Mutating a minibinder against a Pseudomonadota thioesterase

The target was a thioesterase from Pseudomonadota.

Target sequence: MNDTLTYRGAVYPWHCDHMGHMNVMWYVGKFDEATWQLFSLLGLAPSRLRAEGAGMAAVEQRIEYRRELHAGDVLSIHSRVLELKDKSIEFRHEMRNDETGEIAAVTTLVGVHLDTLARRARAFPADIRERIDAWRAAEARE

Starting binder: QTEEENKEILEAYEKLREERTEDDYDDIFDNNLVLVFIEDFKGQVFLFSVSKEFYFYFFFFLS

A model of the two together, with the target as the first chain:
């Protein structure tokens, strides 16, 4: 089973502290970009969420910072869904230094599907659930 | 921090996660906290809750 590519980029000097290491806020920021790429692949694109009065919000995050990244490093993030529940989804991102092949950081998140008008959690639509289940089944066969 | 203290914090995180249910999310706008567990580059671990409004700002200060 292979994770899905959800981000590819480089580390720039303005992402870094005075020691030349990427600041942890930019690890989180790049993970957030990967989250929206993942959601779009799962059928939870921003345009659909807006059209349905819906949103997604994090309620849990585990982060493991394993290796510093420096200005000029190139990186990618690969992602997978760990669990799909009625109103929430658990997913994982792995950030890898693409030159060395080493994992720089990993994160696991729980996101909640929201009704933005009623201001409460809301179940995922059935078509989205079916799409995610089918996508995960196809990914598991690889 | 010691290795034993790190283990206790991780266990507390997992226990808190196990105790949460999707019914807890029905008041997410009233209970506006993200449960966060971090292991930093030095192996130190942190467990905290942060409001969604300050989520990214909080990570800025951890660097």
């Amino acid at each position: 089973m292979n994770d899905t590519l959800t981000y590819r980029g480089a580390v720039y000097p303005w992402h870094c502290d005075h020691m030349g290491h990427m600041n942890v806020m930019w690890y989180v920021g790049k993970f957030d970009e990967a989250t929206w790429q993942l959601f779009s692949l799962l059928g939870l694109a921003p345009s659909r969420l807006r059209a349905e009065g819906a949103g997604m919000a994090a309620v849990e995050q585990r982060i493991e910072y394993r290796r510093e990244l420096h200005a000029g490093d190139v990186l990618s993030i690969h992602s997978r869904v760990l669990e799909l529940k009625d109103k929430s989804i658990e997913f994982r991102h792995e950030m890898r230094n693409d030159e060395t092949g080493e994992i720089a950081a990993v994160t696991t998140l729980v996101g909640v599907h929201l009704d933005t008008l009623a201001r409460r959690a809301r179940a995922f639509p059935a078509d989205i659930r079916e799409r995610i289940d089918a996508w995960r089944a196809a990914e598991a066969r690889e | 921090q010691t290795e034993e203290e790190n283990k206790e914090i991780l266990e507390a995180y997992e226990k808190l996660r196990e105790e949460r249910t999707e019914d807890d999310y029905d008041d997410i706008f009233d209970n506006n906290l993200v449960l966060v567990f971090i292991e930093d580059f030095k192996g130190q671990v942190f467990l905290f809750s942060v409001s969604k409004e300050f989520y990214f700002y909080f990570f800025f200060f951890l660097s």

All structures and effects on binding below were predicted by a computational model, and none was measured.

The first mutant was R17Q/R20N/V34L. Binder R17, in helix 1, had formed salt bridges with target E60 and E90. R20, in the following loop, had paired with target E60 and hydrogen-bonded to the V59 backbone, while the binder's strand residue V34 lay against target A58 and V59. Predicted binding was weaker. Q17 hydrogen-bonded to E60 and L34 reached it too, but N20 only grazed the target. Neutral amides probably could not replace arginines beside this acidic patch.

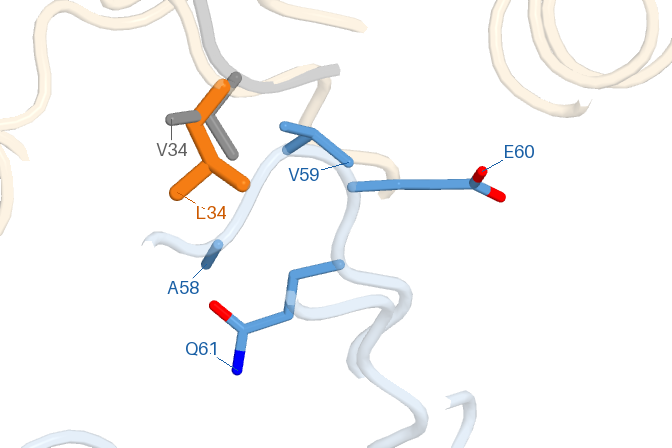
V34L near target A58, V59, E60 and Q61, with the old side chain in gray, the new one in orange and target residues in blue. The close-ups each come from a single predicted structure, whose polar contacts are dashed; the text goes by what most predictions agree on, which may be fewer bonds.

Y25R/V34I/I38L/F41H was also made from the starting design. Binder Y25, in helix 2, had rested on target V59, S88 and V112, V34 on A58 and V59, and I38 on Y65. The binder's loop residue F41 had nestled among target Y27 and Y65 through E68. This mutant was far less likely to bind, by the model. R25 gained a salt bridge to target E60 but left V59 and approached the positive K85. H41 made a backbone hydrogen bond with target Y65, yet its side chain lay only against R66. Lost hydrophobic contact plausibly outweighed the small gains at I34 and L38.

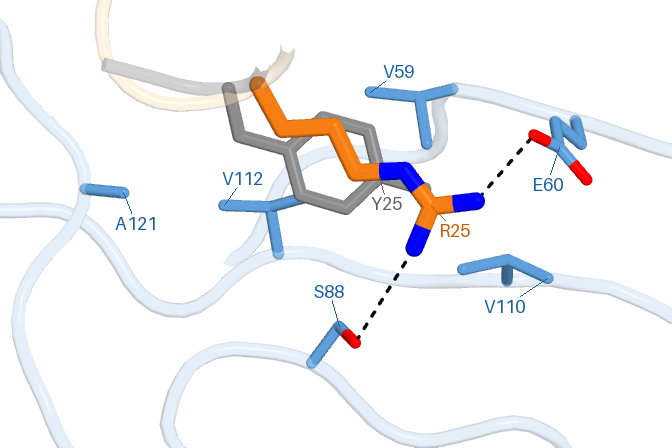
Y25R near target V59, E60, S88 and V112.

R17F/R20E/Y55Q changed both arginines paired with target E60, along with binder Y55, which hydrogen-bonded from helix 3 to target Q61. It was predicted to be strongly deleterious. Q55 kept the hydrogen bond, but F17 touched target E60 and E90 without balancing their charge, and E20 put another negative charge beside E60. Replacing attraction with repulsion was the likely cause.

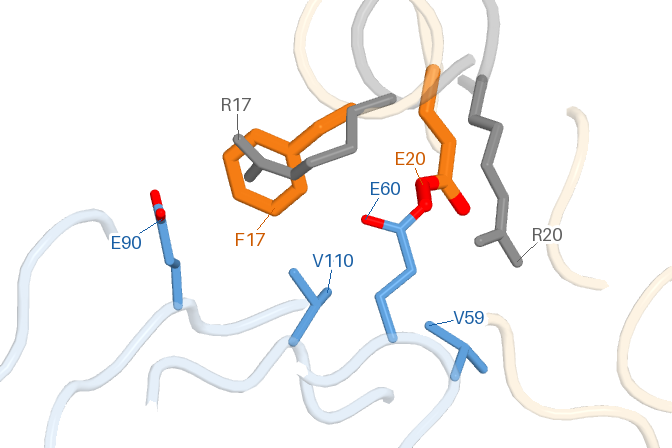
R17F and R20E near target V59, E60 and E90.

Next came F37L/K52Y/F59M. Binder F37 had paired through its backbone with target Q61 and I63 and leaned on R62. In helix 3, K52 had touched target A57, and F59 had touched V28 and I63. Predicted binding was stronger, and this became the best design so far. L37 and Y52 kept their predecessors' contacts, while M59 kept V28. Binder I38 now reached target I63, and F60 reached G29. The flexible methionine may have let its neighbors settle, though no mutation could be credited alone.

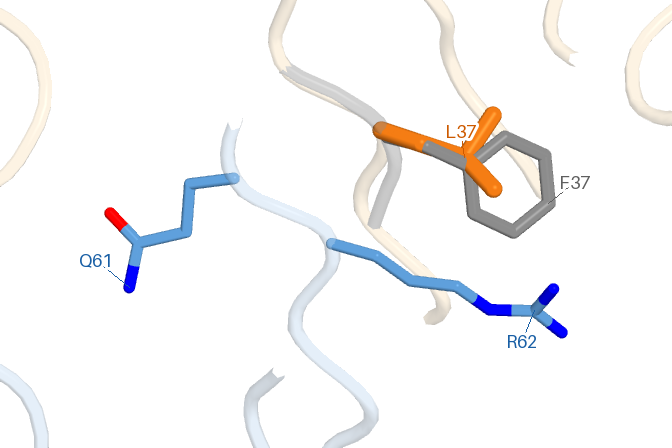
F37L near target Q61 and R62.

In L10M/Y13F/F29E, binder L10 and Y13 of helix 1 had respectively brushed and rested on target R62, and F29 of helix 2 had covered L114 and R119. Binding was predicted to weaken. M10 and F13 behaved as before, but E29 left L114 and made no salt bridge with R119. Binder R20 also lost its salt bridge to target E60. An aromatic face seemed to suit this partly nonpolar patch better than a charge.

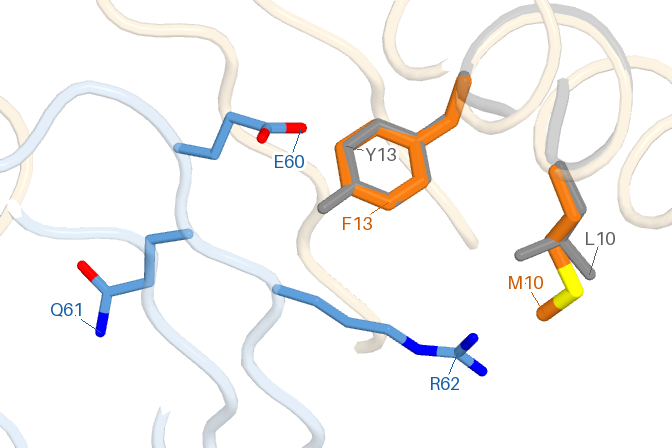
Y13F and L10M near target E60, Q61 and R62.

E22N/V34L/F56N/F60M altered binder E22, which reached from helix 2 to hydrogen-bond with the backbone of target D86, K87 and S88 and with the S88 side chain. V34 had touched target A58 and V59, F56 had skimmed D32, and F60 had lain on the target helix at M25, V28 and G29. The model rated this mutant less likely to bind. L34 added target E60, but N22, N56 and M60 had no lasting contacts. Asparagine was probably too short, and too weak an acceptor, to hold the target loop.

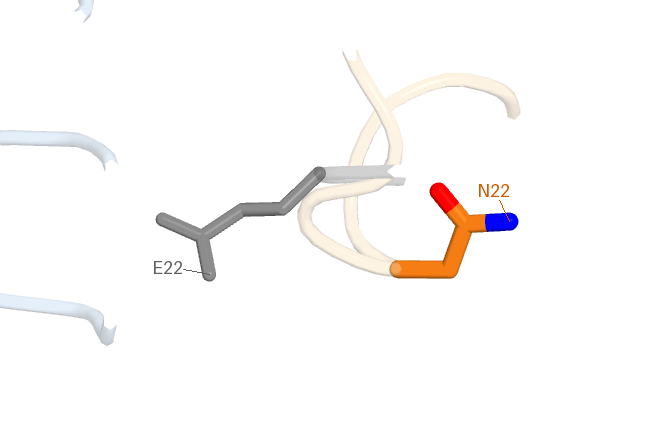
E22N, with the old binder laid onto the new pose and no target residue near enough to draw.

Before Y25M/Y55T/M59L, binder Y25 sat on target V59 and V112, Y55 touched A58 and hydrogen-bonded to Q61, and M59 touched V28. The combination was predicted to be deleterious. M25 retained both valines, but T55 lost contact and L59 left V28, only brushing Q61. Helix 3 apparently needed longer side chains to reach the target.

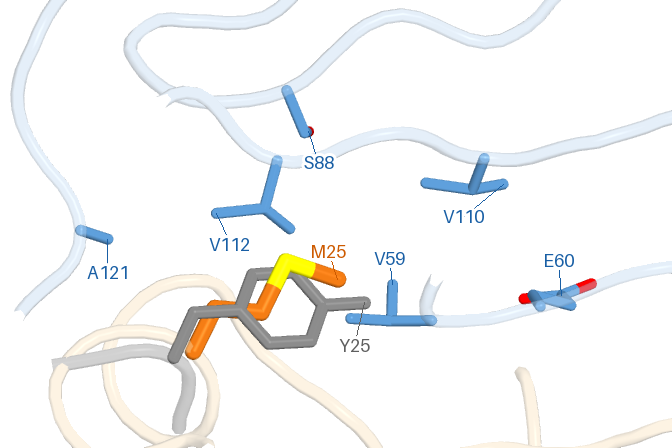
Y25M near target V59, S88 and V112.

E22K/F29W/L37D/M59Y replaced the binder residues that met, in order, the target's K85 to S88 segment, L114 and R119, the Q61 to I63 strand, and V28. Predicted binding was much weaker. The model could not place this binder reliably, so its contacts could not be read. Lysine cannot accept hydrogen bonds as E22 did, and aspartate is a poor strand former, but both explanations were conjecture.

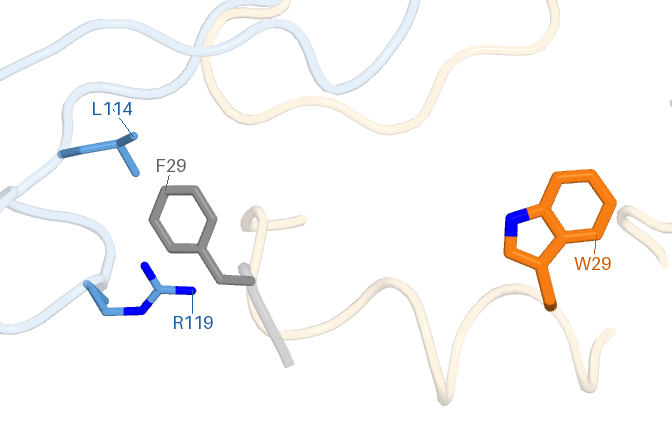
F29W near target L114 and R119, with the mutant laid onto the earlier design's pose.

L10I/F29Y/F41V/S63K followed. Binder L10 had grazed target R62, F29 had covered L114 and R119, and F41 had filled the site by Y27 and Y65 through E68. The terminal S63 had lightly touched target V24, V28 and Y65. By the model, binding became less likely. I10 and Y29 preserved the old contacts, and K63 only skimmed V24. V41 gained a backbone hydrogen bond to Y65 but lost Y27, R67 and E68, suggesting that valine was too small.

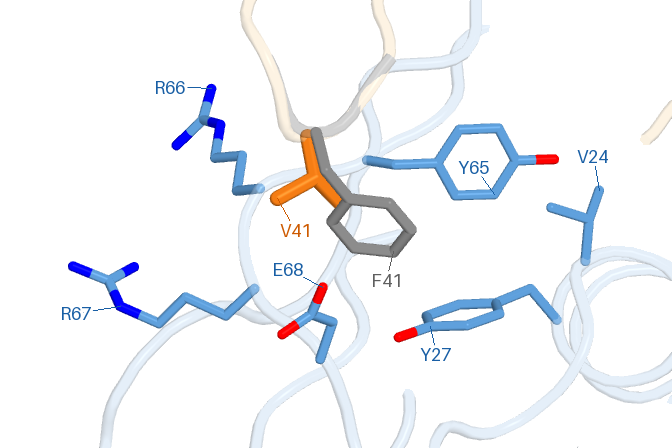
F41V near target Y27 and Y65 through E68.

F29H/L35M/E39D/F56Y included binder L35 and E39, whose backbones paired with the target strand at V59 and Q61, and at I63 and Y65, respectively. F29 had lain on target L114 and R119, and F56 had brushed D32. The predicted effect was severely deleterious. The binder shifted, M35 and D39 lost their backbone hydrogen bonds, and H29 and Y56 made no persistent contact. Disrupted strand pairing, perhaps encouraged by aspartate, was the likeliest cause.

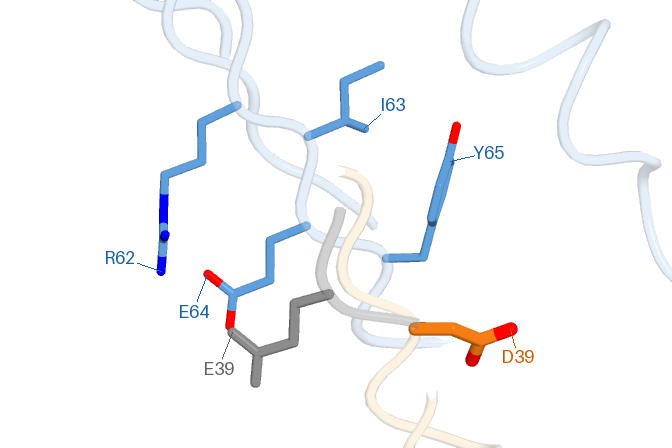
E39D near target R62, I63, E64 and Y65.

In E22M/L35I/Y55F, binder E22 had gripped target K85 through S88, L35 had paired with V59 and Q61, and Y55 had touched A58 and bonded to Q61. Predicted binding fell sharply. I35 kept the strand pairing, but M22 only lay against K87, and F55 kept A58 without the Q61 bond. Removing the carboxylate and the hydroxyl probably cost hydrogen bonds that nonpolar contact could not repay.

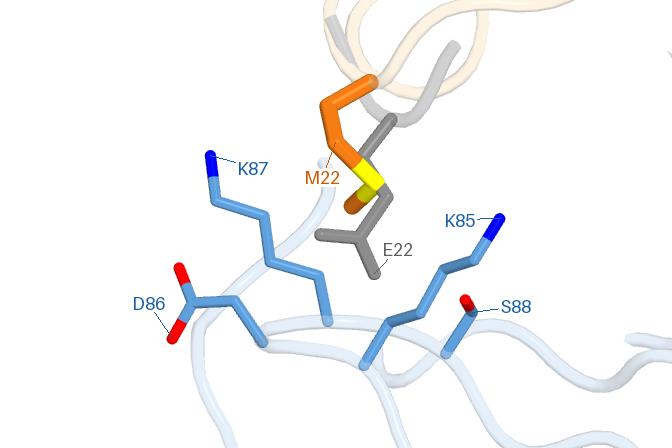
E22M near target K85, D86, K87 and S88.

V36Q/F41H/F60S/S63T changed binder V36 and S63, which only brushed the target at Q61 and around V24, together with F41, set by target Y27 and Y65 through E68, and F60, set on M25, V28 and G29. The mutant was much less likely to bind, by the model. Q36 stayed peripheral, H41 again kept only R66 and a backbone bond to Y65, and S60 and T63 fell out of contact. Losing both phenyl rings probably mattered most.

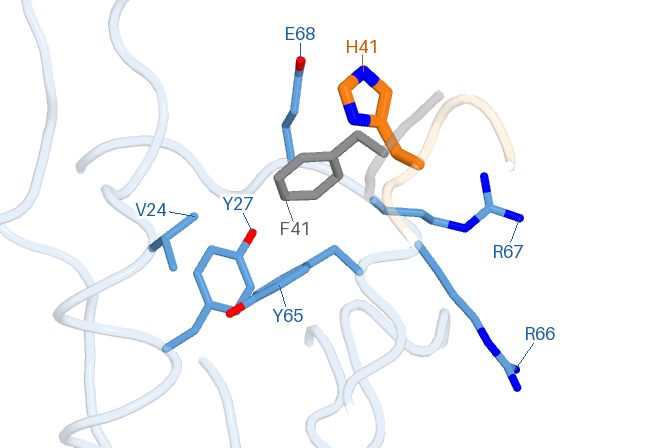
F41H near target Y27 and Y65 through E68.

For L10R/Y13H/V34A/F41M, binder L10 and Y13 had been beside target R62, V34 on A58 and V59, and F41 in its site by Y27. The prediction was for weaker binding. R10 brought a like charge near R62, H13 lost contact, and A34 hardly reached its partners. M41 kept Y65 through E68 but missed Y27. The repulsion and the thinner packing could both have contributed.

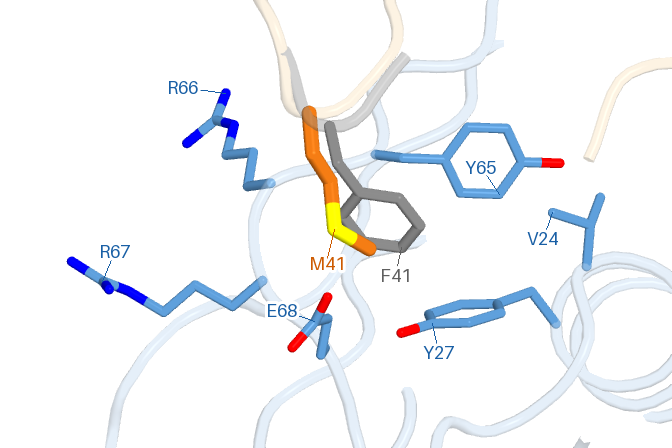
F41M near target Y27 and Y65 through E68.

D27G/F29Y/F54E/F60Y changed binder D27 and F54, neither in regular contact with the target, plus F29 on target L114 and R119 and F60 on M25, V28 and G29. It was predicted to be beneficial, and all four mutations were carried forward into the best design so far. Y60 left M25, kept V28 and G29, and hydrogen-bonded to target D32. Y29 held the same partners as F29. Binder D26 traded its salt bridge with target K87 for contact with R120 and a hydrogen bond to the A121 backbone. The Y60 hydroxyl and a local rearrangement allowed by glycine were plausible contributors, though neither was tested alone.

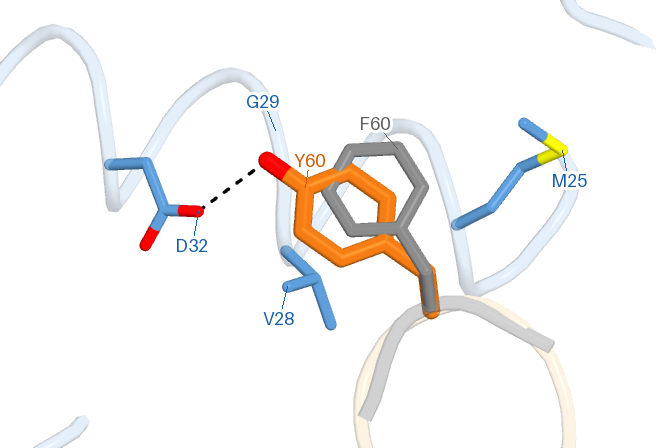
F60Y near target M25, V28, G29 and D32.

I28D/E39K/S63Q altered binder I28, which rested on target V59, E39, which sat beside the like-charged target E64, and the lightly engaged S63. The model judged binding less likely. K39 kept the strand pairing and formed a salt bridge with E64, and Q63 hydrogen-bonded to target Y65, but D28 left V59. Losing that hydrophobic contact may have outweighed both polar gains.

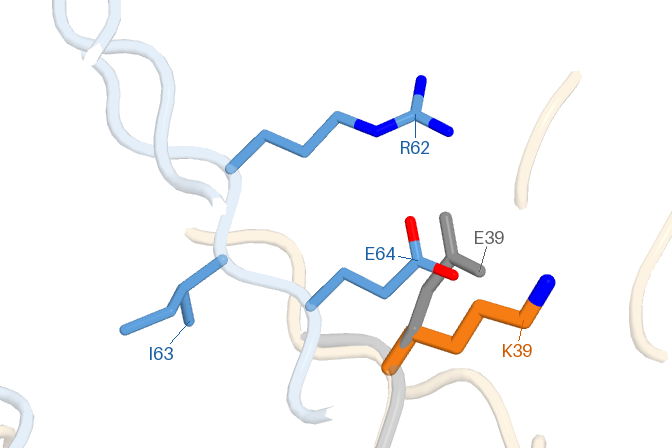
E39K near target R62, I63 and E64.

In Y13A/Y25F/F41W/Y60F, binder Y13 had leaned on target R62, Y25 on V59 and V112, and F41 on Y27 and Y65 through E68, while Y60 had bonded to D32. Predicted binding was far weaker. F25 kept its contacts, and W41 added target V24 and a hydrogen bond to the R67 backbone. However, A13 lost R62, and F60 touched only M25. Those losses were the likelier explanation, although a cost from tryptophan's bulk could not be excluded.

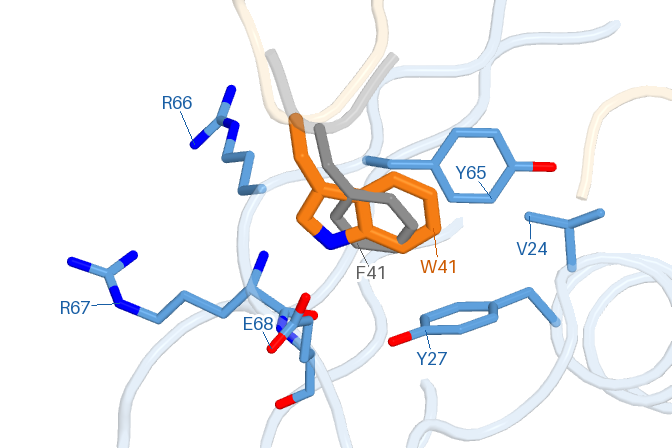
F41W near target V24, Y27 and Y65 through E68.

L10K/R20G/S63T replaced binder L10, which grazed target R62, R20, which held V59 and E60, and S63, which brushed V24, V28 and Y65. This was predicted to be highly deleterious. G20 lost all contact, K10 placed a positive charge near R62, and T63 remained marginal. As in the other R20 mutants, losing the arginine's salt bridge and hydrogen bond probably did much of the damage.

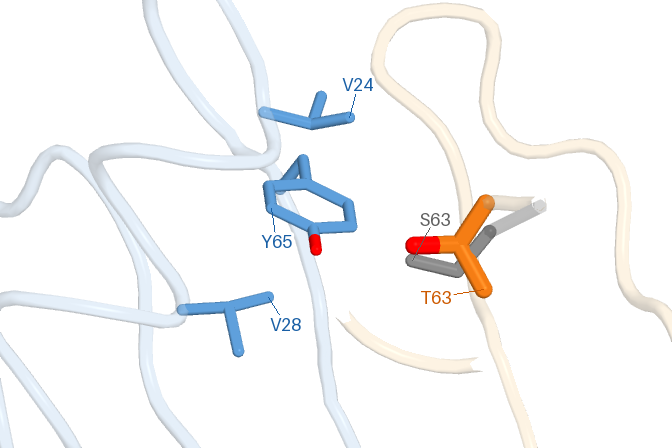
S63T near target V24, V28 and Y65.

The best design overall carried D27G/F29Y/F37L/K52Y/F54E/F59M/F60Y. By the model, it was far more likely to bind than the starting design, and its interface was predicted with confidence.

Final binder: QTEEENKEILEAYEKLREERTEDDYDGIYDNNLVLVLIEDFKGQVFLFSVSYEEYFYFMYFLS

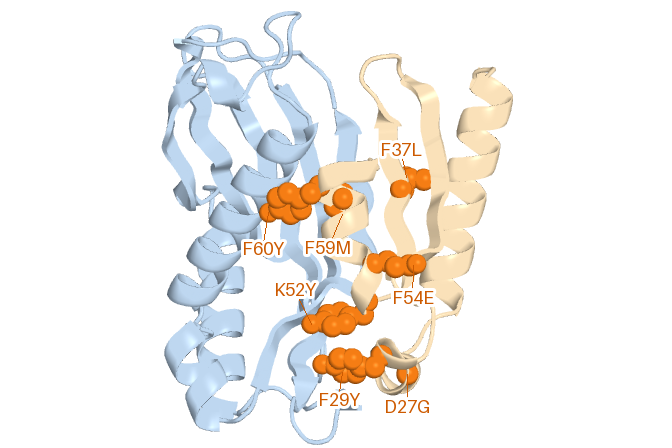
The final complex, with the target in pale blue, the binder in pale orange and side chains that differ from the start as orange spheres.

Since every mutant combined several changes, preferences at single positions remained inferences. The predictions favored a binder strand whose backbone at positions 35, 37 and 39 paired with target V59 through Y65. Around it, they favored arginines at 17 and 20 for the target's E60 and E90 patch, glutamate at 22 for the D86 to S88 backbone, and tyrosine at 13 against R62. Hydrophobic side chains at 25, 28 and 34 suited target V59, an aromatic ring at 29 suited L114 and R119, and phenylalanine at 41 suited the site by Y27 and Y65. In binder helix 3, the model preferred Y55 and Y60 bonding to target Q61 and D32, with M59 on V28. It disfavored mutants that put negative charge by target E60 or positive charge by R62, placed aspartate in the pairing strand, or swapped these hydrophobic contacts for small or charged residues, even when a new salt bridge formed.